Student: How does a small protein grip a surface that mixes exposed hydrophobic side chains with both kinds of charge? That is the problem posed by this site on a single-stranded DNA-binding protein.

The target: MAGETFLTIIGKVHDEPQLKFTPSGSAVTRFTVVSNPRKFNREKNEWENKPGKFWECRAWNQGKMLLAENVANHLKKGDNVILYAELETQAWEDEDGKKRRSDQLRIEAIGKDFRWHQAPANDVPAATAQPDQGWGGQNDQWGNQANNQGGWG

The starting minibinder: GFRKIYERRFKKHFEKFMKHLKRNGVNVEVDYDKDFKGPEGPPALLVPKPLKDRGTLSFIKKAFRREFKKHVKDMRKYLRKHGMFKFLRFFHN

Predicted structure:
Amino acid sequence: MAGETFLTIIGKVHDEPQLKFTPSGSAVTRFTVVSNPRKFNREKNEWENKPGKFWECRAWNQGKMLLAENVANHLKKGDNVILYAELETQAWEDEDGKKRRSDQLRIEAIGKDFRWHQAPANDVPAATAQPDQGWGGQNDQWGNQANNQGGWG
Amino acid sequence: GFRKIYERRFKKHFEKFMKHLKRNGVNVEVDYDKDFKGPEGPPALLVPKPLKDRGTLSFIKKAFRREFKKHVKDMRKYLRKHGMFKFLRFFHN
């Protein structure tokens, strides 16, 4: 369709994705992706980073496609990602009558980008003979939710 | 301002709702969009890691929707009572 803008973005998850329910009953996960383009500096014969771009992203459940839940469960702050999204502009008036605009990406597909993956030093003990059993044992209110523990990057 | 009034009344309205969910093992929080009519619209319910039990998720969504409808009615009544008619546009039914 004319007028729609679709983008492929390669970048890093900047903040921890968090699943939300809207009052209408929709499930959405909001997060930011930062992309840092590079340019070649011919005088220094080396690559340089350009200023990063920050992209506000939304992933929605849609019928059987549980994209919001999958993003919230499987992406962490710091993950390298490649995504395909539609660029949408939201426009509204705030309570003072001031016109507001926000550009955001509606995710069509997103995946982890392994091009620069290096196995980190294992910060989690390799032997976990006693998982905390987050499913049935809610020792705290969030058992197996990890967003307040910094998530996996 | 209007945003503070809205947020205060929303919190008061949902206090019982959140306590009920907590008794059933679900601890949720409310996310207030800093832009009142931003991309997600009105406040959203922050959900813990998706439970494998889809029935529980459906219950939470339906319960939140019902409580939000009551909040909308309460806010429209408050706004009319106090002559704040220009803000009714934020509360449709």

Tutor: The starting design runs a loop along the target's Leu19 to Phe21 strand, lays helix 2 over target Phe21 and Pro23, and reaches target Glu95 with helices 1 and 3. Every structure and binding effect here is a computed estimate, not a measurement. Each step edits the incumbent, the best design so far.

Student: Does the variant with Glu29Asp, Glu40Gln and Pro43Tyr at least match the incumbent?

Tutor: No, it is predicted to fall far short, with no reliable placement on the target. All three are loop edits. Binder Glu40 forms salt bridges with target Lys20, Arg30 and Arg58, which neutral glutamine cannot. But Pro43, which grazes target Pro23, also gives up its rigid ring, so the cause is unsettled.

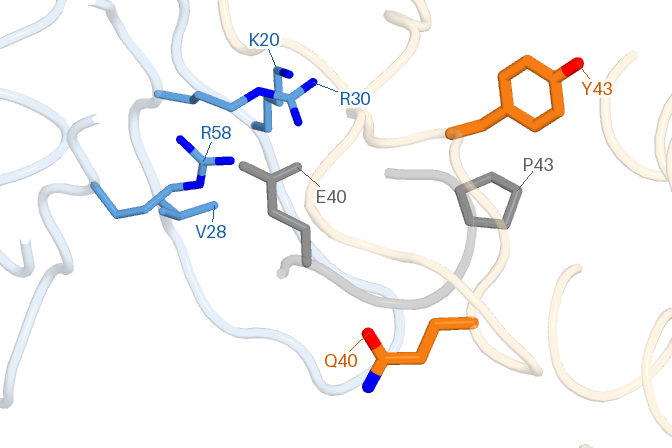
Glu40Gln and Pro43Tyr near target Lys20, Arg30 and Arg58, with old side chains gray, new ones orange and target residues blue. Throughout, dashed lines are the polar contacts of just the one model drawn; the text follows the consensus of the predictions, so the two can differ.

Student: Is Arg3Asp with Phe36Asp and Phe68Asp predicted to be an improvement?

Tutor: No, a long way backward, without a trustworthy pose. In helix 1, the arginine pairs with target Glu95, which aspartate would probably repel. In helix 2, Phe68 rests on target Pro23, an unlikely partner for a carboxylate. Loop residue Phe36 only brushes target Glu95.

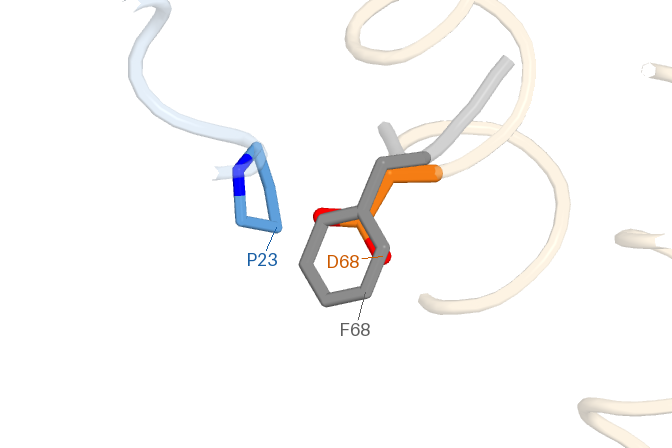
Phe68Asp beside target Pro23.

Student: Say we build in Pro39Glu, Ala44Pro and Phe87Leu. Gain, loss or no real change?

Tutor: A large predicted loss, and no dependable complex. In the incumbent's loop, Pro39 lies against target Gln90 and Gln104, and Ala44 against target Lys20; Phe87 in helix 3 hardly reaches target Glu95. Moving a proline could reshape the loop, but no edit is isolated.

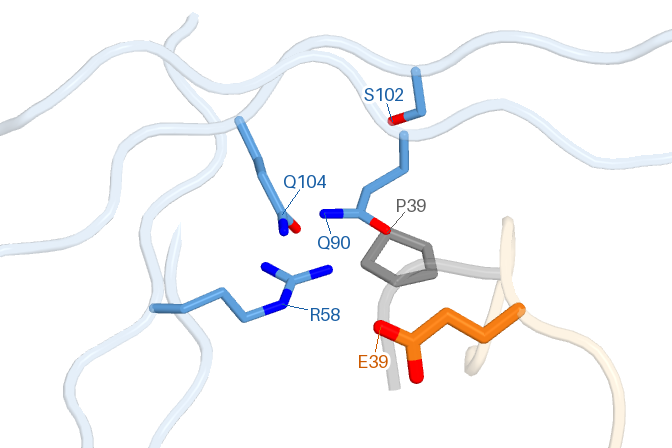
Pro39Glu near target Arg58, Gln90 and Gln104.

Student: Would Glu40Arg, Arg54Ala and Ile60Leu leave the binder binding any differently?

Tutor: Essentially no differently, by prediction. Arg40 trades three salt bridges for a backbone hydrogen bond to target Arg30, while positions 54 and 60 in helix 2 let go of target Leu66 and Phe21. The contacts don't explain this tolerance, but it suggests that losing the acid at 40 is not enough to explain the first step.

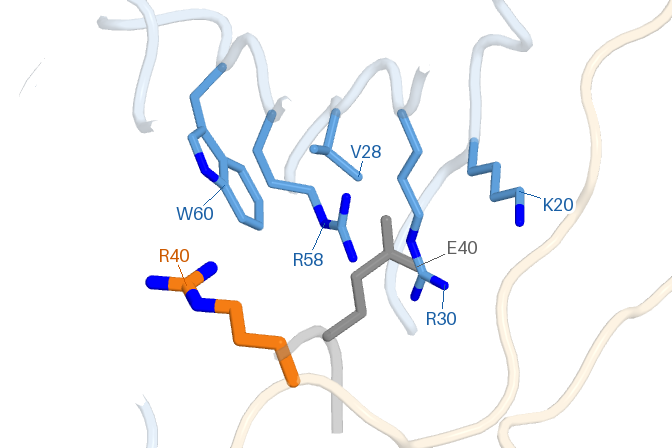
Glu40Arg among target Lys20, Arg30 and Arg58.

Student: If we swap in Lys49Arg, Leu57Asn and Phe68Ala, does the hold change?

Tutor: Yes, the modelled hold is far weaker, and the pose is uncertain. Loop position 49 stays positive, a charge that sits near target Lys76 in the incumbent. Helix 2 gives up Leu57 against target Phe21 and Phe68 against target Pro23. Smaller or polar replacements would plausibly leave those rings poorly covered.

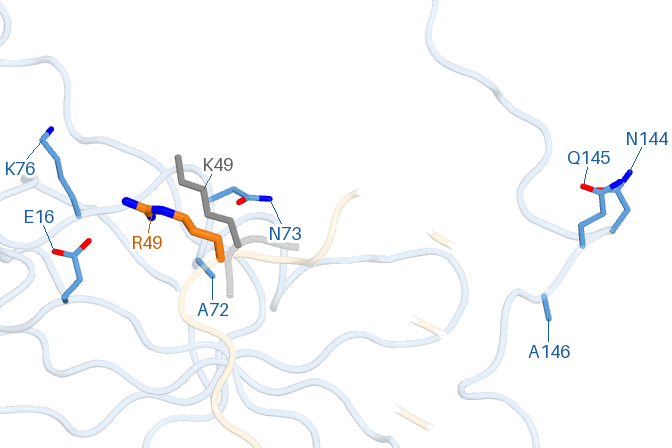
Lys49Arg near target Glu16, Asn73 and Lys76.

Student: Will the target be bound less tightly after Lys37Glu, Pro48Met and Arg66Lys?

Tutor: No, more tightly in the prediction, and this becomes the incumbent. Loop residue Pro48 has no steady contact, whereas Met48 nestles against target Phe21 and makes a backbone hydrogen bond with target Leu19. Methionine has the backbone NH that proline lacks, which may help it pair with a strand. Position 37 goes from resting on target Trp92 to skimming it and Arg30; position 66 in helix 2 stays out of contact.

The pose also shifts. Binder Asp33 takes over from Asp31 at target Lys20 and bridges to Arg30 too, while binder Leu45 loses its backbone bond to target Phe21. The credit belongs to the edits as a set.

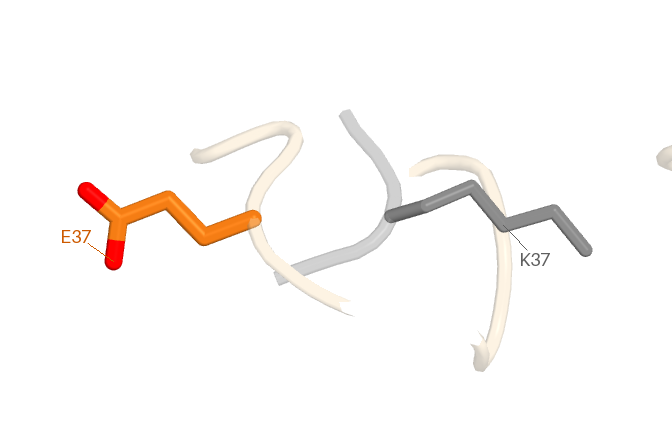
Lys37Glu, with no target residue close enough to be drawn.

Student: Does Leu45Pro with Met48Lys and Phe64Tyr reach the incumbent's standard?

Tutor: No, it is computed to fall well below, with no credible pose. Binder Leu45 covers target Lys20, Phe21 and Thr22, and proline could distort that stretch. Lysine puts a charge where methionine meets target Phe21, and tyrosine adds a hydroxyl where helix 2 meets target Pro23. Any could be responsible.

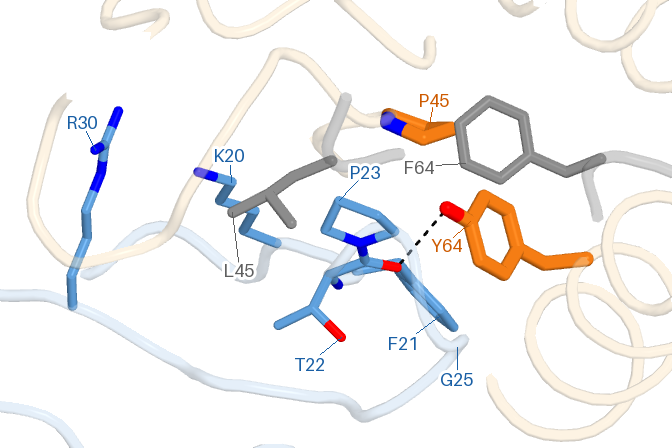
Leu45Pro and Phe64Tyr near target Lys20, Phe21, Thr22 and Pro23.

Student: Do Phe64Leu and Arg65Lys improve on the incumbent?

Tutor: No, they are a large predicted setback. Both original residues lean on target Pro23. Leu64 moves to target Phe21, Lys65 finds no steady partner, and the pose shifts, with the loop's backbone bond to target Phe21 passing from Leu46 to Leu45. Covering target Pro23 may help keep the binder in register.

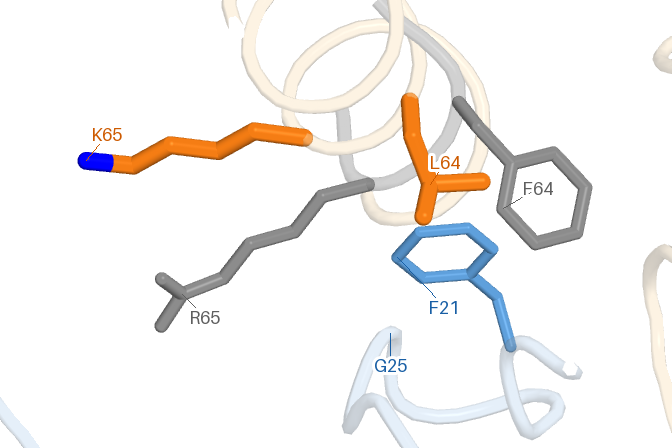
Phe64Leu and Arg65Lys with target Phe21 and Gly25.

Student: Suppose we make Phe2Tyr, Lys49Val and Arg89His. Gain, loss or neither?

Tutor: A heavy predicted loss, with no convincing placement. Phe2 in helix 1 lies against target Glu95, while Lys49 only grazes target Leu19, and Arg89 in helix 3 grazes target Glu93 and Asp94. Such modest contacts don't account for it.

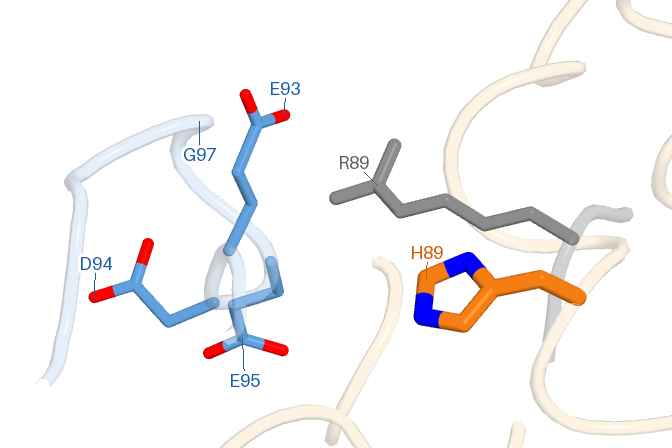
Arg89His near target Glu93, Asp94 and Glu95.

Student: Would Ala44Pro with Phe68His alter binding?

Tutor: Yes, it is predicted to be stronger, and both edits carry forward. His68 still sits on target Pro23, keeping a flat ring that the earlier aspartate and alanine lack. Ala44 brushes target Phe21 and Pro23, whereas Pro44 makes no steady contact. Binder Leu46 gains packing on target Phe21 as Val47 leaves target Gln18. Proline may stiffen the loop usefully here, although it also appears in the third step's loss, with other edits and an earlier pose.

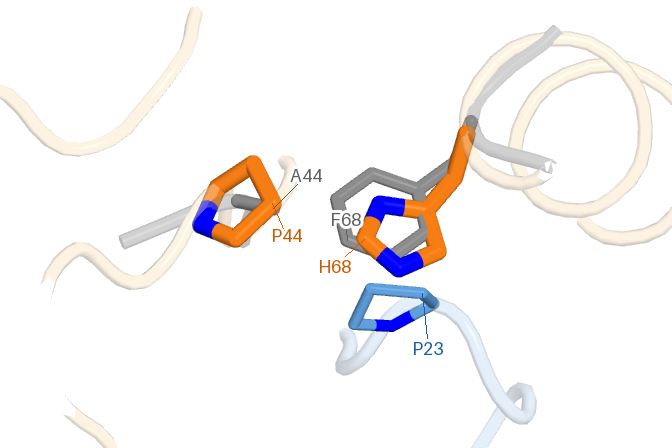
Phe68His and Ala44Pro with target Pro23.

Student: With Arg54Lys and Phe87Tyr swapped in, does the binder hold on differently?

Tutor: Yes, its predicted hold weakens greatly. In the incumbent, Arg54 forms a salt bridge with target Glu69, but Lys54 makes no steady contact here. Binder Pro50 also leaves target Ala72, though Pro43 gains target Pro23. Tyr87 rests on target Glu95 just as phenylalanine does, so suspicion leans toward position 54.

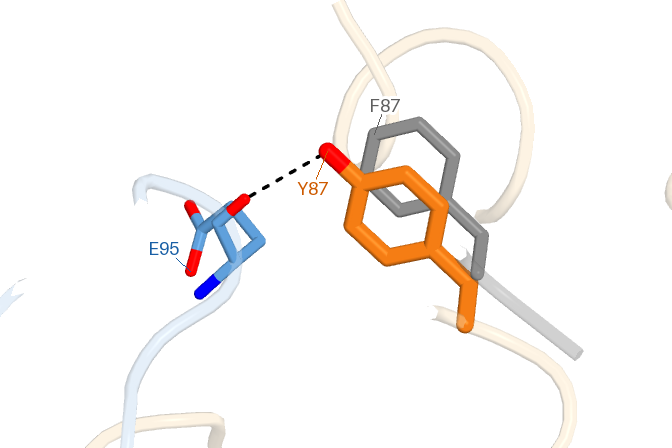
Phe87Tyr beside target Glu95.

Student: Is the target bound less tightly after Arg65Lys and Phe87Tyr?

Tutor: No, about equally tightly in the model, and the incumbent stays. Lys65 keeps target Pro23, and Tyr87 keeps target Glu95. Both seem tolerable, which points toward Phe64Leu and Arg54Lys in the earlier pairs, though the starting design for the Phe64Leu pair differs from this one.

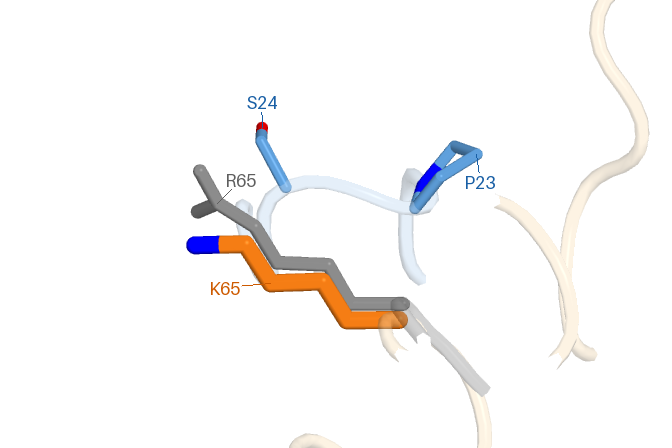
Arg65Lys near target Pro23 and Ser24.

Student: Is the Gly38Leu, Arg65Thr and Lys86Ile variant at least as good as the incumbent?

Tutor: No, it is predicted to be much poorer, with no reliable pose. Gly38, at the edge of target Trp92, may give the loop flexibility that leucine cannot. Threonine is short for reaching target Pro23 and suits helices poorly. Lys86 in helix 3 scarcely meets target Glu95. Their effects can't be separated.

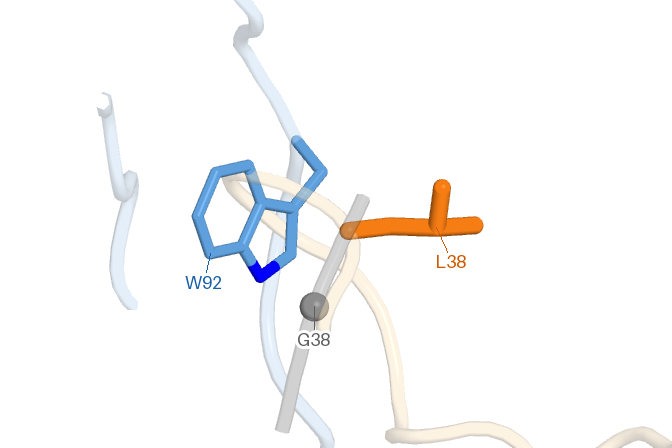
Gly38Leu near target Trp92.

Student: Is Leu45Tyr with Arg54Lys and Arg65Lys an advance?

Tutor: No, a predicted step backward. Tyr45 keeps leucine's partners and adds target Val28, but binder Asp33 loses its bridge to target Arg30, perhaps disturbed by the bulkier ring. Binder Val47 moves from target Lys20 to Gln18, and Lys65 only skims target Pro23 and Ser24. Lys54 does bridge to target Glu69 here, so lysine can make that contact, if perhaps less dependably.

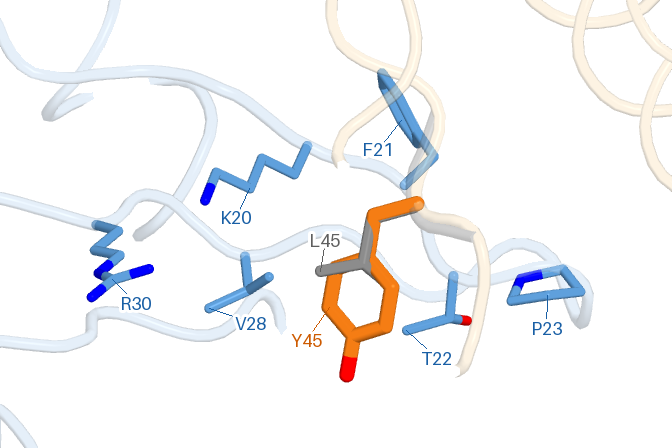
Leu45Tyr near target Lys20, Phe21, Val28 and Arg30.

Student: Say we introduce Asp33Asn and Leu46Glu. Which way does binding go?

Tutor: Sharply down in the prediction, with no trustworthy complex. Asparagine removes the loop charge that pairs with target Lys20 and Arg30. Glutamate puts a charge where Leu46 packs against target Phe21 and bonds to its backbone. Either could be costly.

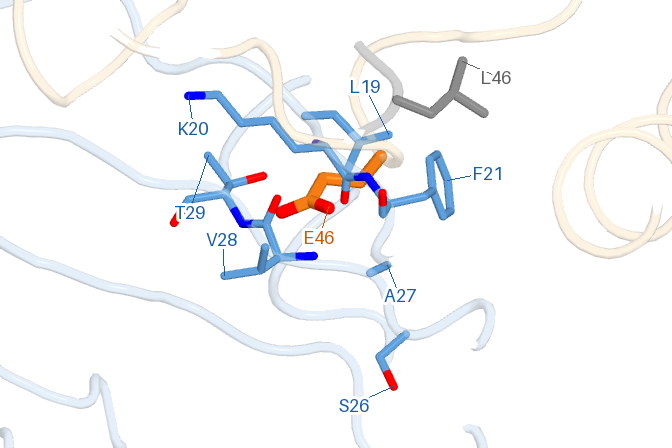
Leu46Glu near target Leu19, Lys20 and Phe21.

Student: Which design comes out best overall?

Tutor: The one carrying Lys37Glu, Ala44Pro, Pro48Met, Arg66Lys and Phe68His. It has a confidently modelled interface and is predicted to bind far better than the start.

Its sequence: GFRKIYERRFKKHFEKFMKHLKRNGVNVEVDYDKDFEGPEGPPPLLVMKPLKDRGTLSFIKKAFRKEHKKHVKDMRKYLRKHGMFKFLRFFHN

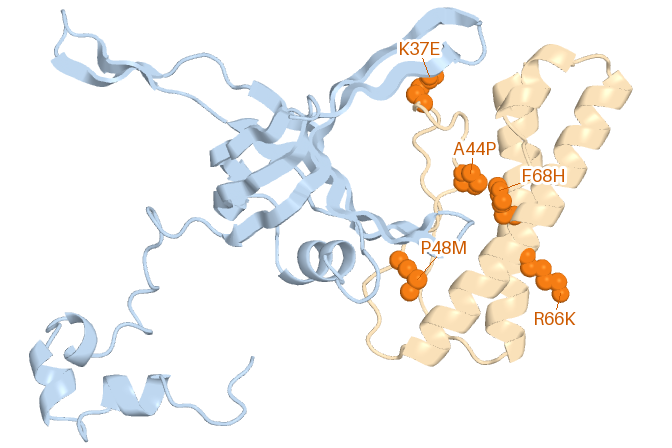
The whole final complex, with the target pale blue, the binder pale orange and side chains that differ from the start as orange spheres.

Student: So what does this target want from a binder?

Tutor: The predictions favor hydrophobic cover for target Phe21, supplied by binder Leu45, Leu46, Met48 and Leu57, with backbone bonds from 46 and 48 to the target strand. At target Pro23 they favor rings at binder positions 64 and 68 and a long side chain at 65.

Around that core, the best model matches charges: binder Asp33 with target Lys20 and Arg30, Glu37 with Arg100, Arg54 with Glu69, and Arg3 with Glu95, which binder Phe2, Phe87 and Phe90 also surround. Binder Glu40 pairs with target Arg58 but looks replaceable, at least in the starting pose.

The predictions disfavor putting charges on target Phe21, shrinking the side chains over target Pro23, neutralizing binder Asp33, and placing proline or tyrosine at 45. Since the edits come in groups, each preference remains an inference.